# Designing an antibody against a Fusobacterium head decoration protein

The target is a head decoration protein from Fusobacterium, or possibly one domain of it. Its site combines helical residues with neighbouring strands and loops, mixing hydrophobic and charged side chains.

Target: MNLVKNVATYDTKVLKISGPLGKNFTLKSGEKTIQAGQLLSYDKETGKLVKYAKDTKLAFTIALEDADATSGDVPVLVAVPGTVFNSAEVKGADLESDFNVVKELWENGIILEEVK

Starting antibody Fv: VH: DVQLQESGPSLVKPSQTLSLTCSVTGDSVSSGSWSWIRKFPGNRLEYMGFVPVRGYTYYNPSLKSRISITRDTSKNQYYLDLNSVTTEDTATYYCANLSLDYWGQGTLVTVSA VL: DIVLTQSPATLSVTPGNSVSLSCRASQSVLKQLHWYQQKSHESPRLLIKYASELESGIPSRFSGSGSGTDFTLSINSVETEDFGMYFCQQGYSPTLTFGGGTKLEIK

In silico complex, binder last:
């Protein structure tokens, strides 16, 4: 039996529109707090996630929950390939000026859509 | 310097499967995301879909029940299969990267009895 | 699908004059709007990316503007090699769409 299901939307906003439940990655110590919707990059040297930064890092995935790595590495649930995410809830980038983010997410199987 | 070249049949009968190959040189097919586009008579362009570096292949919803895009890293190629073709599938077919800044030269496929 | 409507369908111009081509999107595509030229028997050639960024190797007489739903491709002092089809393309939705094209022809 397959027990995987999508996380239900909460009553204020829709984050993930559809797709698999997600997967835990490690948020690197020192990244401090992040909110659900935070755009994240993959650090190849450590295998951990860091906050996205325009022009220096590639968009890899999106946090599905809040996390706090101020005092050490922490797990964070993130979007996986097959995810459709609400574009209005992406944090850590301006999609109008960060032209490559949309395409970088598509290359990792994550699609942004507007809710409505 | 990335180069893309389409190959395959120029004539396909209705109800058959149209199968095309794109050969990629100057980049690895496994490290990029790759598209198929077609141009109908009358200059209408239609995006067919792409295979990403990671994750599921994306298909235009208008084609989803009929289309498959796959890749073979050992040959550095990727493929289009379009099932159950009709004369309305007659078009010039292009391979391209996801950003659509590198295009193959295109191949005309005619669907005719 | 995001529909892109290009106007005019055909534009006749004497070389040396300037022209503007319009592309309107059925919904906002932010700045994810790109312009292509296609001459007979050739593949599309990228001219302008992200509404206003000139692609490497494209003459500076080409320029683009707009954001959201209204976009313009401008050609200052049209040259004979500029005649052909021009398409806009949106890259906001993964179902990429193209406009119907504007044919630029000699007057």
């Amino acid at each position: 039996m397959n027990l995987v299901k999508n996380v239900a939307t909460y009553d204020t906003k829709v984050l993930k529109i559809s797709g698999p439940l997600g997967k835990n990655f490690t948020l690197k110590s020192g990244e401090k707090t992040i909110q659900a919707g935070q755009l994240l990059s993959y650090d190849k040297e450590t295998g951990k996630l860091v906050k996205y930064a325009k022009d220096t890092k590639l968009a890899f995935t999106i946090a599905l929950e809040d996390a706090d790595a101020t005092s050490g590495d922490v797990p964070v649930l993130v979007a996986v390939p097959g995810t459709v995410f609400n574009s209005a809830e992406v944090k850590g980038a301006d999609l109008e000026s960060d032209f490559n983010v949309v395409k970088e997410l598509w290359e990792n199987g994550i699609i942004l859509e507007e809710v409505k | 310097d990335v180069q893309l070249q389409e190959s395959g049949p120029s004539l396909v009968k209705p109800s058959q499967t149209l199968s095309l190959t794109c050969s990629v040189t100057g980049d690895s097919v496994s490290s990029g995301s790759w598209s198929w586009i077609r141009k109908f008579p009358g200059n209408r362009l239609e995006y067919m879909g792409f295979v990403p570096v990671r994750g599921y292949t994306y298909y235009n919803p208008s084609l989803k029940s009929r289309i498959s895009i796959t890749r073979d890293t050992s040959k550095n190629q990727y493929y289009l299969d379009l099932n159950s073709v009709t004369t309305e599938d007659t078009a010039t077919y292009y391979c391209a990267n996801l950003s659509l800044d590198y295009w193959g030269q295109g191949t005309l496929v005619t669907v005719s009895a | 699908d995001i529909v892109l409507t290009q106007s005019p369908a055909t534009l006749s111009v004497t070389p040396g004059n300037s022209v503007s081509l319009s592309c309107r999107a059925s919904q906002s595509v932010l700045k994810q709007l790109h312009w292509y030229q296609q001459k007979s028997h050739e593949s599309p050639r990228l001219l302008i990316k992200y509404a206003s960024e000139l692609e490497s190797g494209i003459p500076s007489r080409f320029s683009g503007s707009g954001s959201g739903t209204d976009f313009t491709l401008s050609i200052n002092s049209v040259e004979t090699e500029d005649f052909g089809m021009y398409f806009c393309q949106q890259g906001y939705s993964p179902t990429l769409t193209f406009g119907g094209g504007t044919k630029l022809e000699i007057k």

Every structure and binding effect described here is predicted by computation, not measured. Numbering is sequential along each chain. Binder residues are marked heavy or light, and all others belong to the target. Each candidate is built on and compared with the baseline, the best design so far.

## Around target W106, E107 and F99

What do heavy L98→E and light Y50→W do together?

Result: The candidate is expected to be a much weaker binder. Heavy L98 lies against K103 and W106, while light Y50 touches F99 and hydrogen-bonds to N100. The variant has no reliable pose, so either the new charge or the larger ring could be responsible.

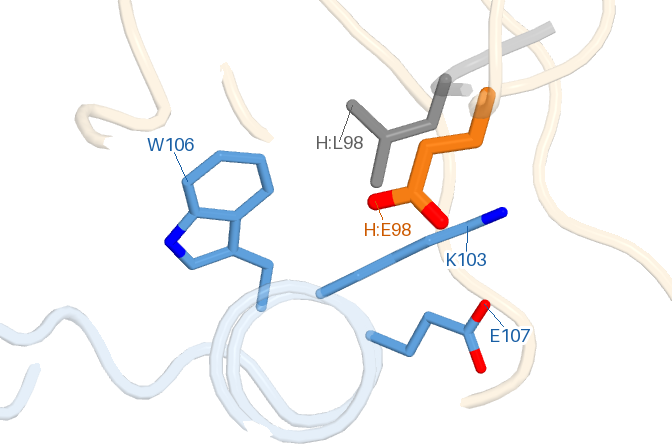
Heavy L98→E near K103, W106 and E107, with the old side chain gray, the new one orange and target residues blue. Only one of the repeated predictions is pictured each time, with dashes for its possible hydrogen bonds; the text follows the consensus of the predictions, so the two can differ.

How do heavy P52→Y and R54→Q fare?

Result: Computed binding drops sharply. Heavy P52 rests on E107, and heavy R54 hydrogen-bonds to N108 and the E107 backbone. The variant cannot be placed confidently; replacing proline with a bulky ring may distort this CDR-H2 loop.

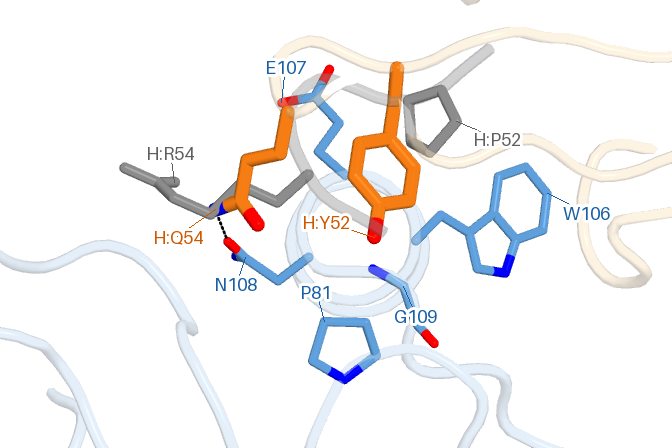
Heavy P52→Y and R54→Q beside target W106, E107 and N108.

What follows from heavy Y56→F with light Q32→N?

Result: The modelled interaction gets much weaker. Heavy Y56 loses its contact with G82, light Q32 its hydrogen bond to the F99 backbone, and light L30 its contact with L95. Asparagine may be too short to reach that backbone.

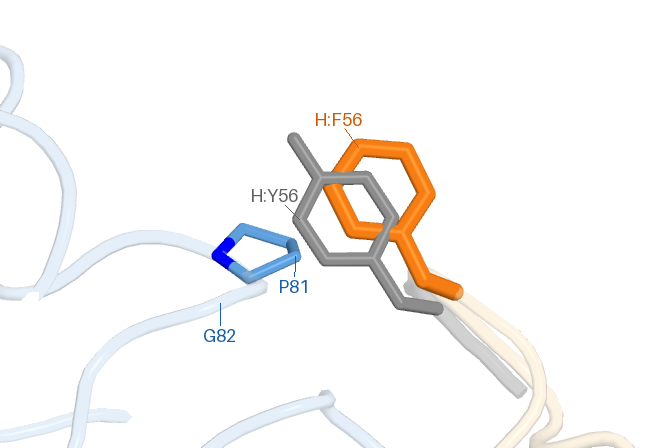
Heavy Y56→F near target P81 and G82.

What about heavy V53→I and light P94→L?

Result: The pair is predicted to destabilize the complex greatly. Heavy I53 still meets E107, and light L94 still meets W106 and I111. However, heavy Y56 leaves G82 and light L30 leaves L95, suggesting that the extra bulk shifts the binder.

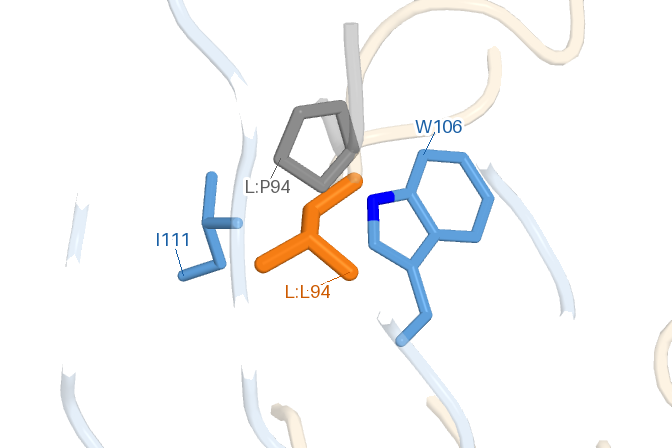
Light P94→L beside target W106 and I111.

Where do heavy F50→V and light E53→D lead?

Result: Computed binding goes far down. Heavy F50 presses on W106 and light E53 on F99. Both replacements are smaller and may leave these rings less covered, though the variant's pose is too uncertain to tell.

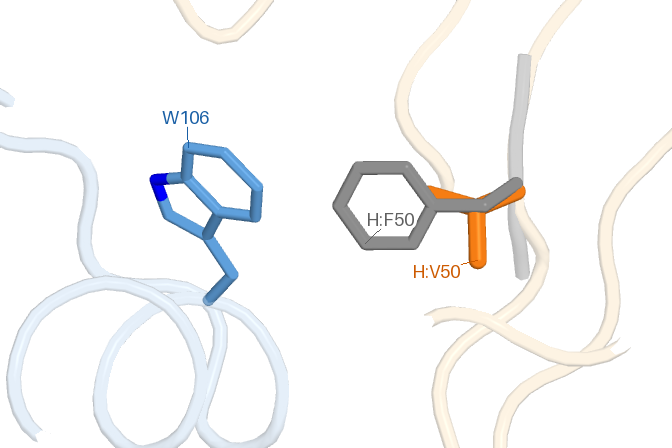
Heavy F50→V near target W106, overlaid on the baseline's pose.

How do light G91→D and P94→S change things?

Result: A much weaker binder is expected, with no dependable pose. Light G91 grazes V102 and W106, while light P94 contacts W106 and I111. Polar side chains plausibly suit this hydrophobic patch poorly.

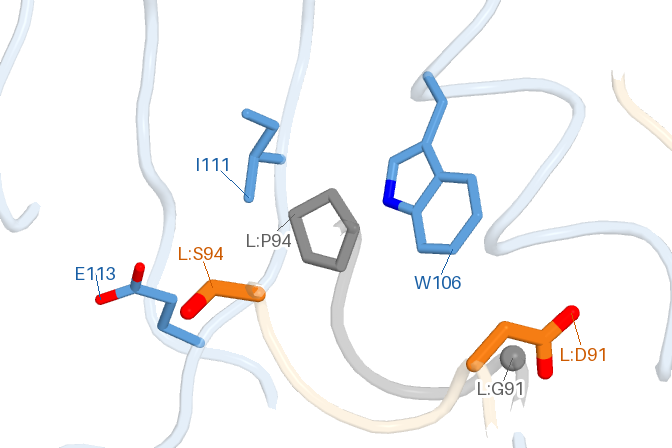
Light G91→D and P94→S near target W106, I111 and E113, overlaid on the baseline's pose.

What is the effect of heavy Y58→M and S99→D?

Result: The modelled interaction gets weaker. Heavy M58 keeps the tyrosine's contact with I111, and heavy D99 replaces a hydrogen bond to K103 with a salt bridge. These contacts do not explain the decline, but a new charge pair evidently guarantees no gain.

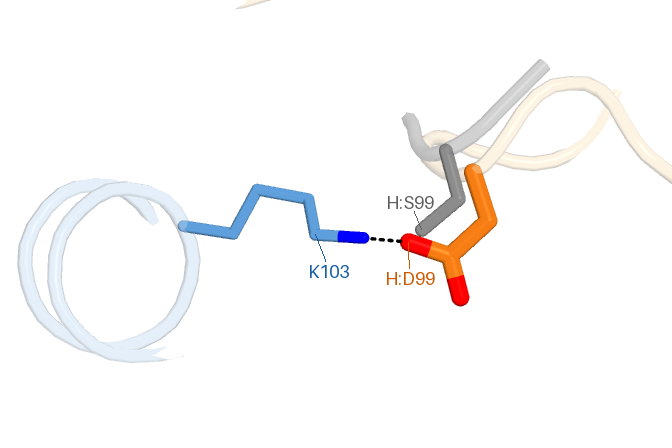
Heavy S99→D beside target K103.

What happens with light E53→I and L96→M?

Result: This pair is predicted to stabilize the complex, and it becomes the baseline. Light residue 53 stays on F99 and light residue 96 on W106, although light Y92 loses a hydrogen bond to E114. Isoleucine may suit the aromatic face better than charged glutamate, and flexible methionine may fit the tryptophan better. Neither mutation is tested alone.

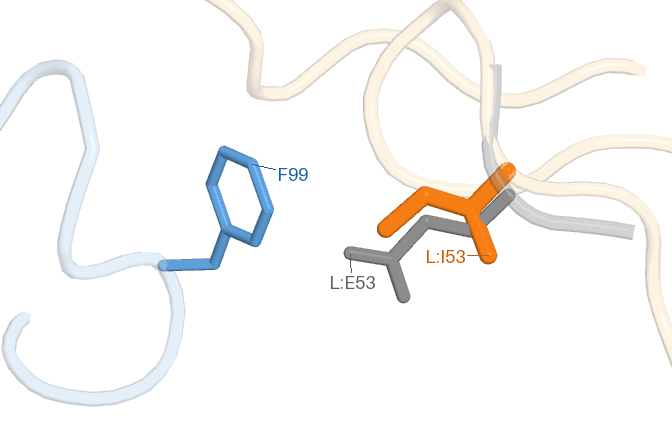
Light E53→I beside target F99.

## The E107–G109 stretch and the aromatic contacts

What does heavy G55→S do by itself?

Result: Computed binding goes up, and the mutation is carried forward. Glycine only brushes P81, whereas serine sits against N108 and hydrogen-bonds to the G109 backbone. Heavy S33 and the heavy V53 backbone gain hydrogen bonds to E107, as heavy R54 and L98 lose contact with it. Light Q32 also reaches V102. The small hydroxyl side chain seems to help seat the loop.

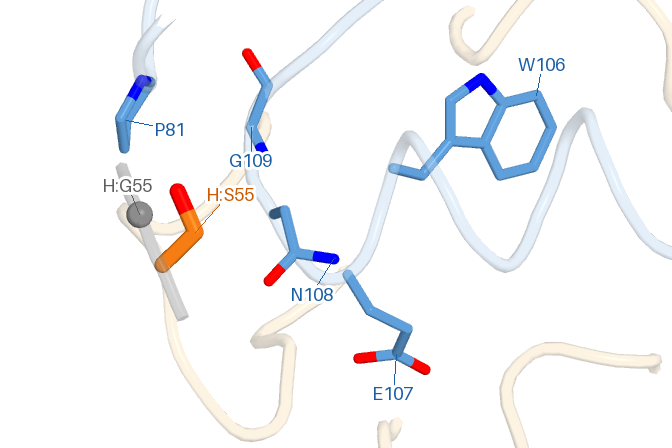
Heavy G55→S near target E107, N108 and G109.

How do heavy S33→A and light K31→I compare?

Result: The modelled interaction weakens greatly, and the pose becomes uncertain. Alanine cannot supply the heavy S33 hydroxyl's bond to E107. Isoleucine removes the positive charge of light K31, which lies against F99 and acidic E96. Either loss could matter.

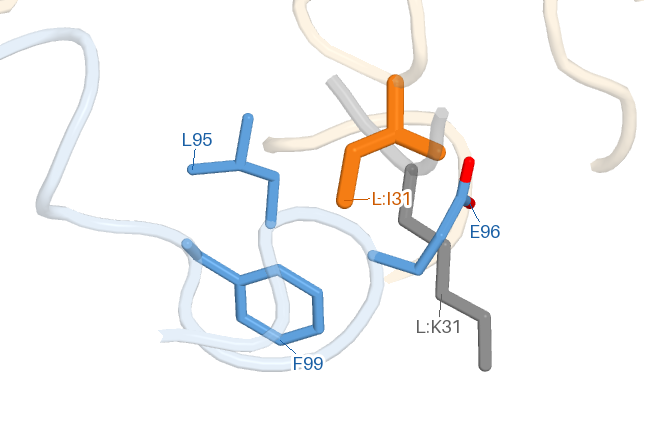
Light K31→I near target L95, E96 and F99.

What comes of heavy Y58→G and light Y50→K?

Result: This candidate is expected to bind far more weakly. The mutations remove one ring from I111 and another from F99. Lost packing is a plausible cause, but no trustworthy pose confirms it.

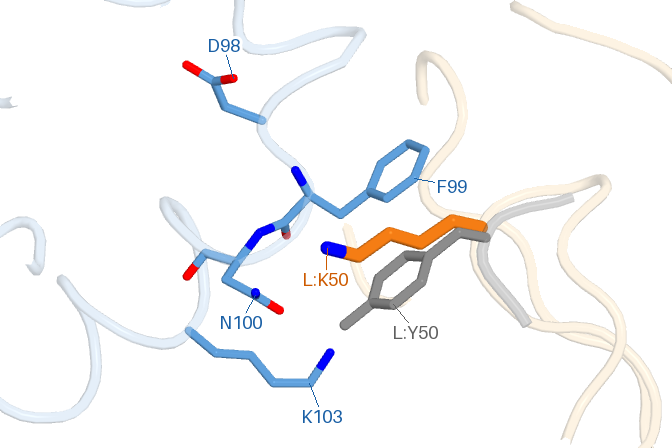
Light Y50→K near target F99, N100 and K103, overlaid on the baseline's pose.

What do light Q27→L and G91→W bring?

Result: They are predicted to destabilize the complex strongly. Light residue 27 remains peripheral, near E114, while light W91 now presses on K103 and W106. Light L30 gains contact with E96, but light K31 loses it and heavy S55 comes off N108. The large ring may displace contacts elsewhere.

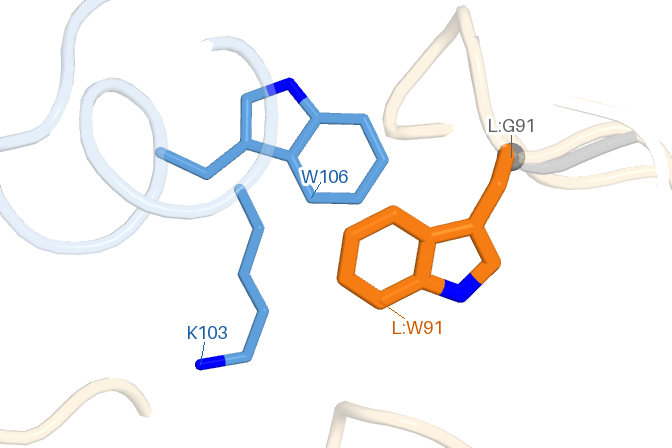
Light G91→W beside target K103 and W106.

What about light G91→R with P94→H?

Result: Computed binding goes down. Light R91 only skims V102, K103 and W106, and light H94 keeps proline's partners, W106 and I111. Contacts around E107 rearrange, costing heavy V53 its backbone hydrogen bond, and light Q32 leaves V102. Larger residues here may disturb the fit.

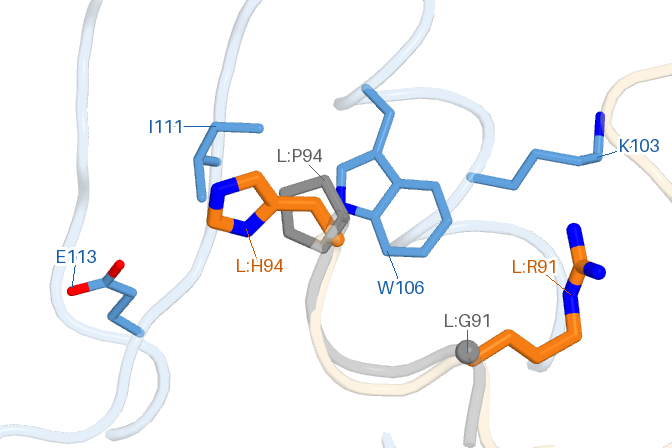
Light G91→R and P94→H near target K103, W106 and I111.

## The rim of the interface

How does heavy S99→E fare alone?

Result: Computed binding is essentially unchanged, so the baseline stays. Serine and glutamate both make only glancing contact with K103, probably too little for the opposite charges to help.

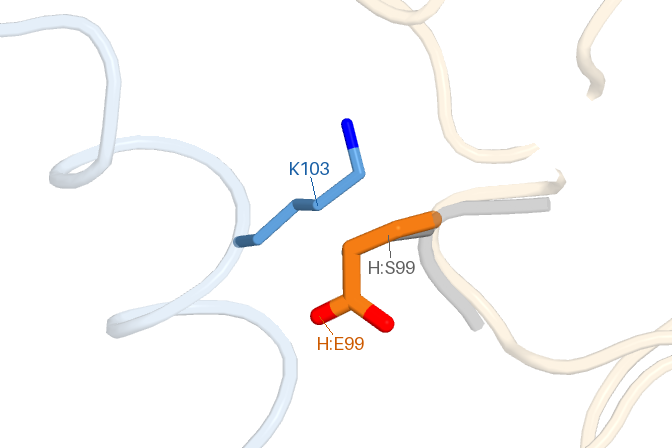
Heavy S99→E near target K103.

What follows from heavy Y56→F and light Y50→F?

Result: The modelled interaction holds about steady, and neither mutation is kept. The rings remain on P81 and F99 respectively, so their hydroxyls appear dispensable. This points to light Q32→N as the likelier problem in the earlier pairing with heavy Y56→F, although the baseline has since changed.

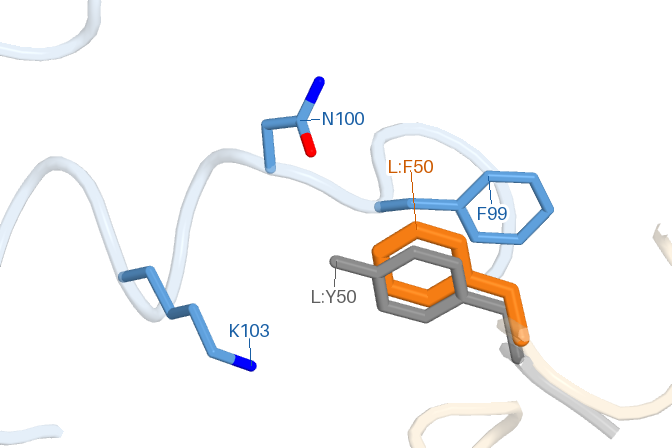
Light Y50→F near target F99, N100 and K103.

Where do heavy F50→L and R54→Y lead?

Result: A far weaker binder is expected. Heavy L50 has no steady hold on W106, and heavy Y54 lacks arginine's hydrogen bond to N108. Heavy V53, S55 and Y58 also lose contacts, to E107, N108 and I111 respectively, suggesting that CDR-H2 loosens as a whole.

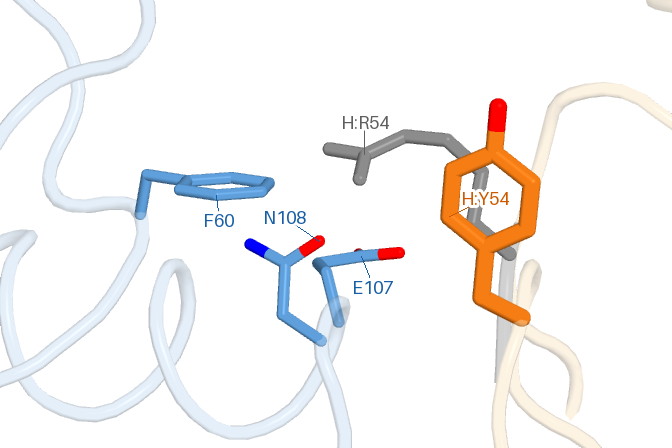
Heavy R54→Y near target F60, E107 and N108.

What do light L30→Y and Y92→F do?

Result: The modelled interaction gets stronger, making this the new baseline. Light Y30 keeps leucine's contact with L95, adds E96 and hydrogen-bonds to S87. Light F92 gives up its own hydrogen bond to S87 and nestles against S87, V102, L112 and E113. The light S28 backbone also gains a hydrogen bond to E114. The two rings seem to share the polar and hydrophobic work, so credit goes to the pair.

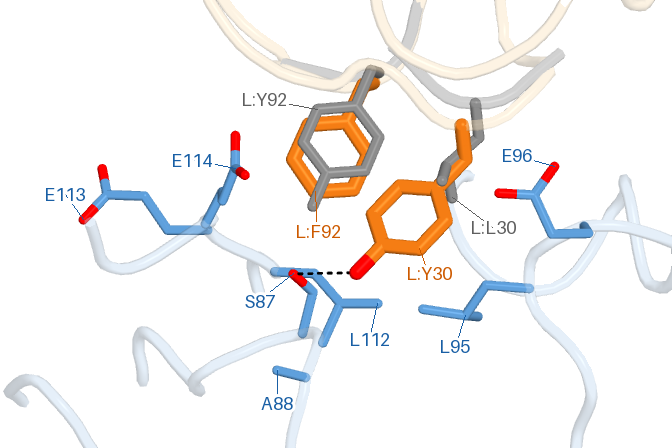
Light L30→Y and Y92→F near target S87, L95, E96, L112 and E113.

## What this target wants

The best design carries heavy G55→S and light L30→Y, E53→I, Y92→F and L96→M. It has a confidently modelled interface and is expected to be a much stronger binder than the starting antibody.

Final design: VH: DVQLQESGPSLVKPSQTLSLTCSVTGDSVSSGSWSWIRKFPGNRLEYMGFVPVRSYTYYNPSLKSRISITRDTSKNQYYLDLNSVTTEDTATYYCANLSLDYWGQGTLVTVSA VL: DIVLTQSPATLSVTPGNSVSLSCRASQSVYKQLHWYQQKSHESPRLLIKYASILESGIPSRFSGSGSGTDFTLSINSVETEDFGMYFCQQGFSPTMTFGGGTKLEIK

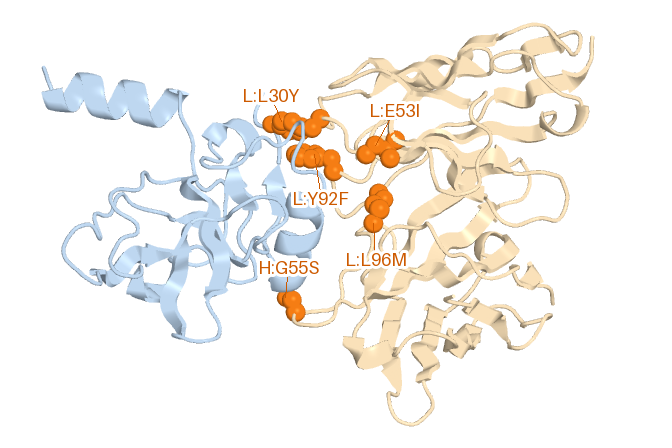
The final complex, with the target pale blue, the binder pale orange and mutated side chains as orange spheres.

The predictions favor hydrophobic cover for two target rings. W106 is surrounded by heavy F50 and L98 and light P94 and M96. F99 takes an aromatic residue at light 50 and isoleucine at light 53, with light Q32 reaching its backbone.

Along E107–G109, they favor small hydrogen-bonding side chains at heavy 33 and 55, the latter being the only gain isolated by a single mutation. Near S87, they favor tyrosine at light 30 together with phenylalanine at light 92.

They disfavor shrinking heavy F50, replacing light G91 or P94, and stripping the rings from heavy 58 and light 50, though all these mutations come in pairs. An acidic residue at heavy 99, facing K103, brings no predicted benefit.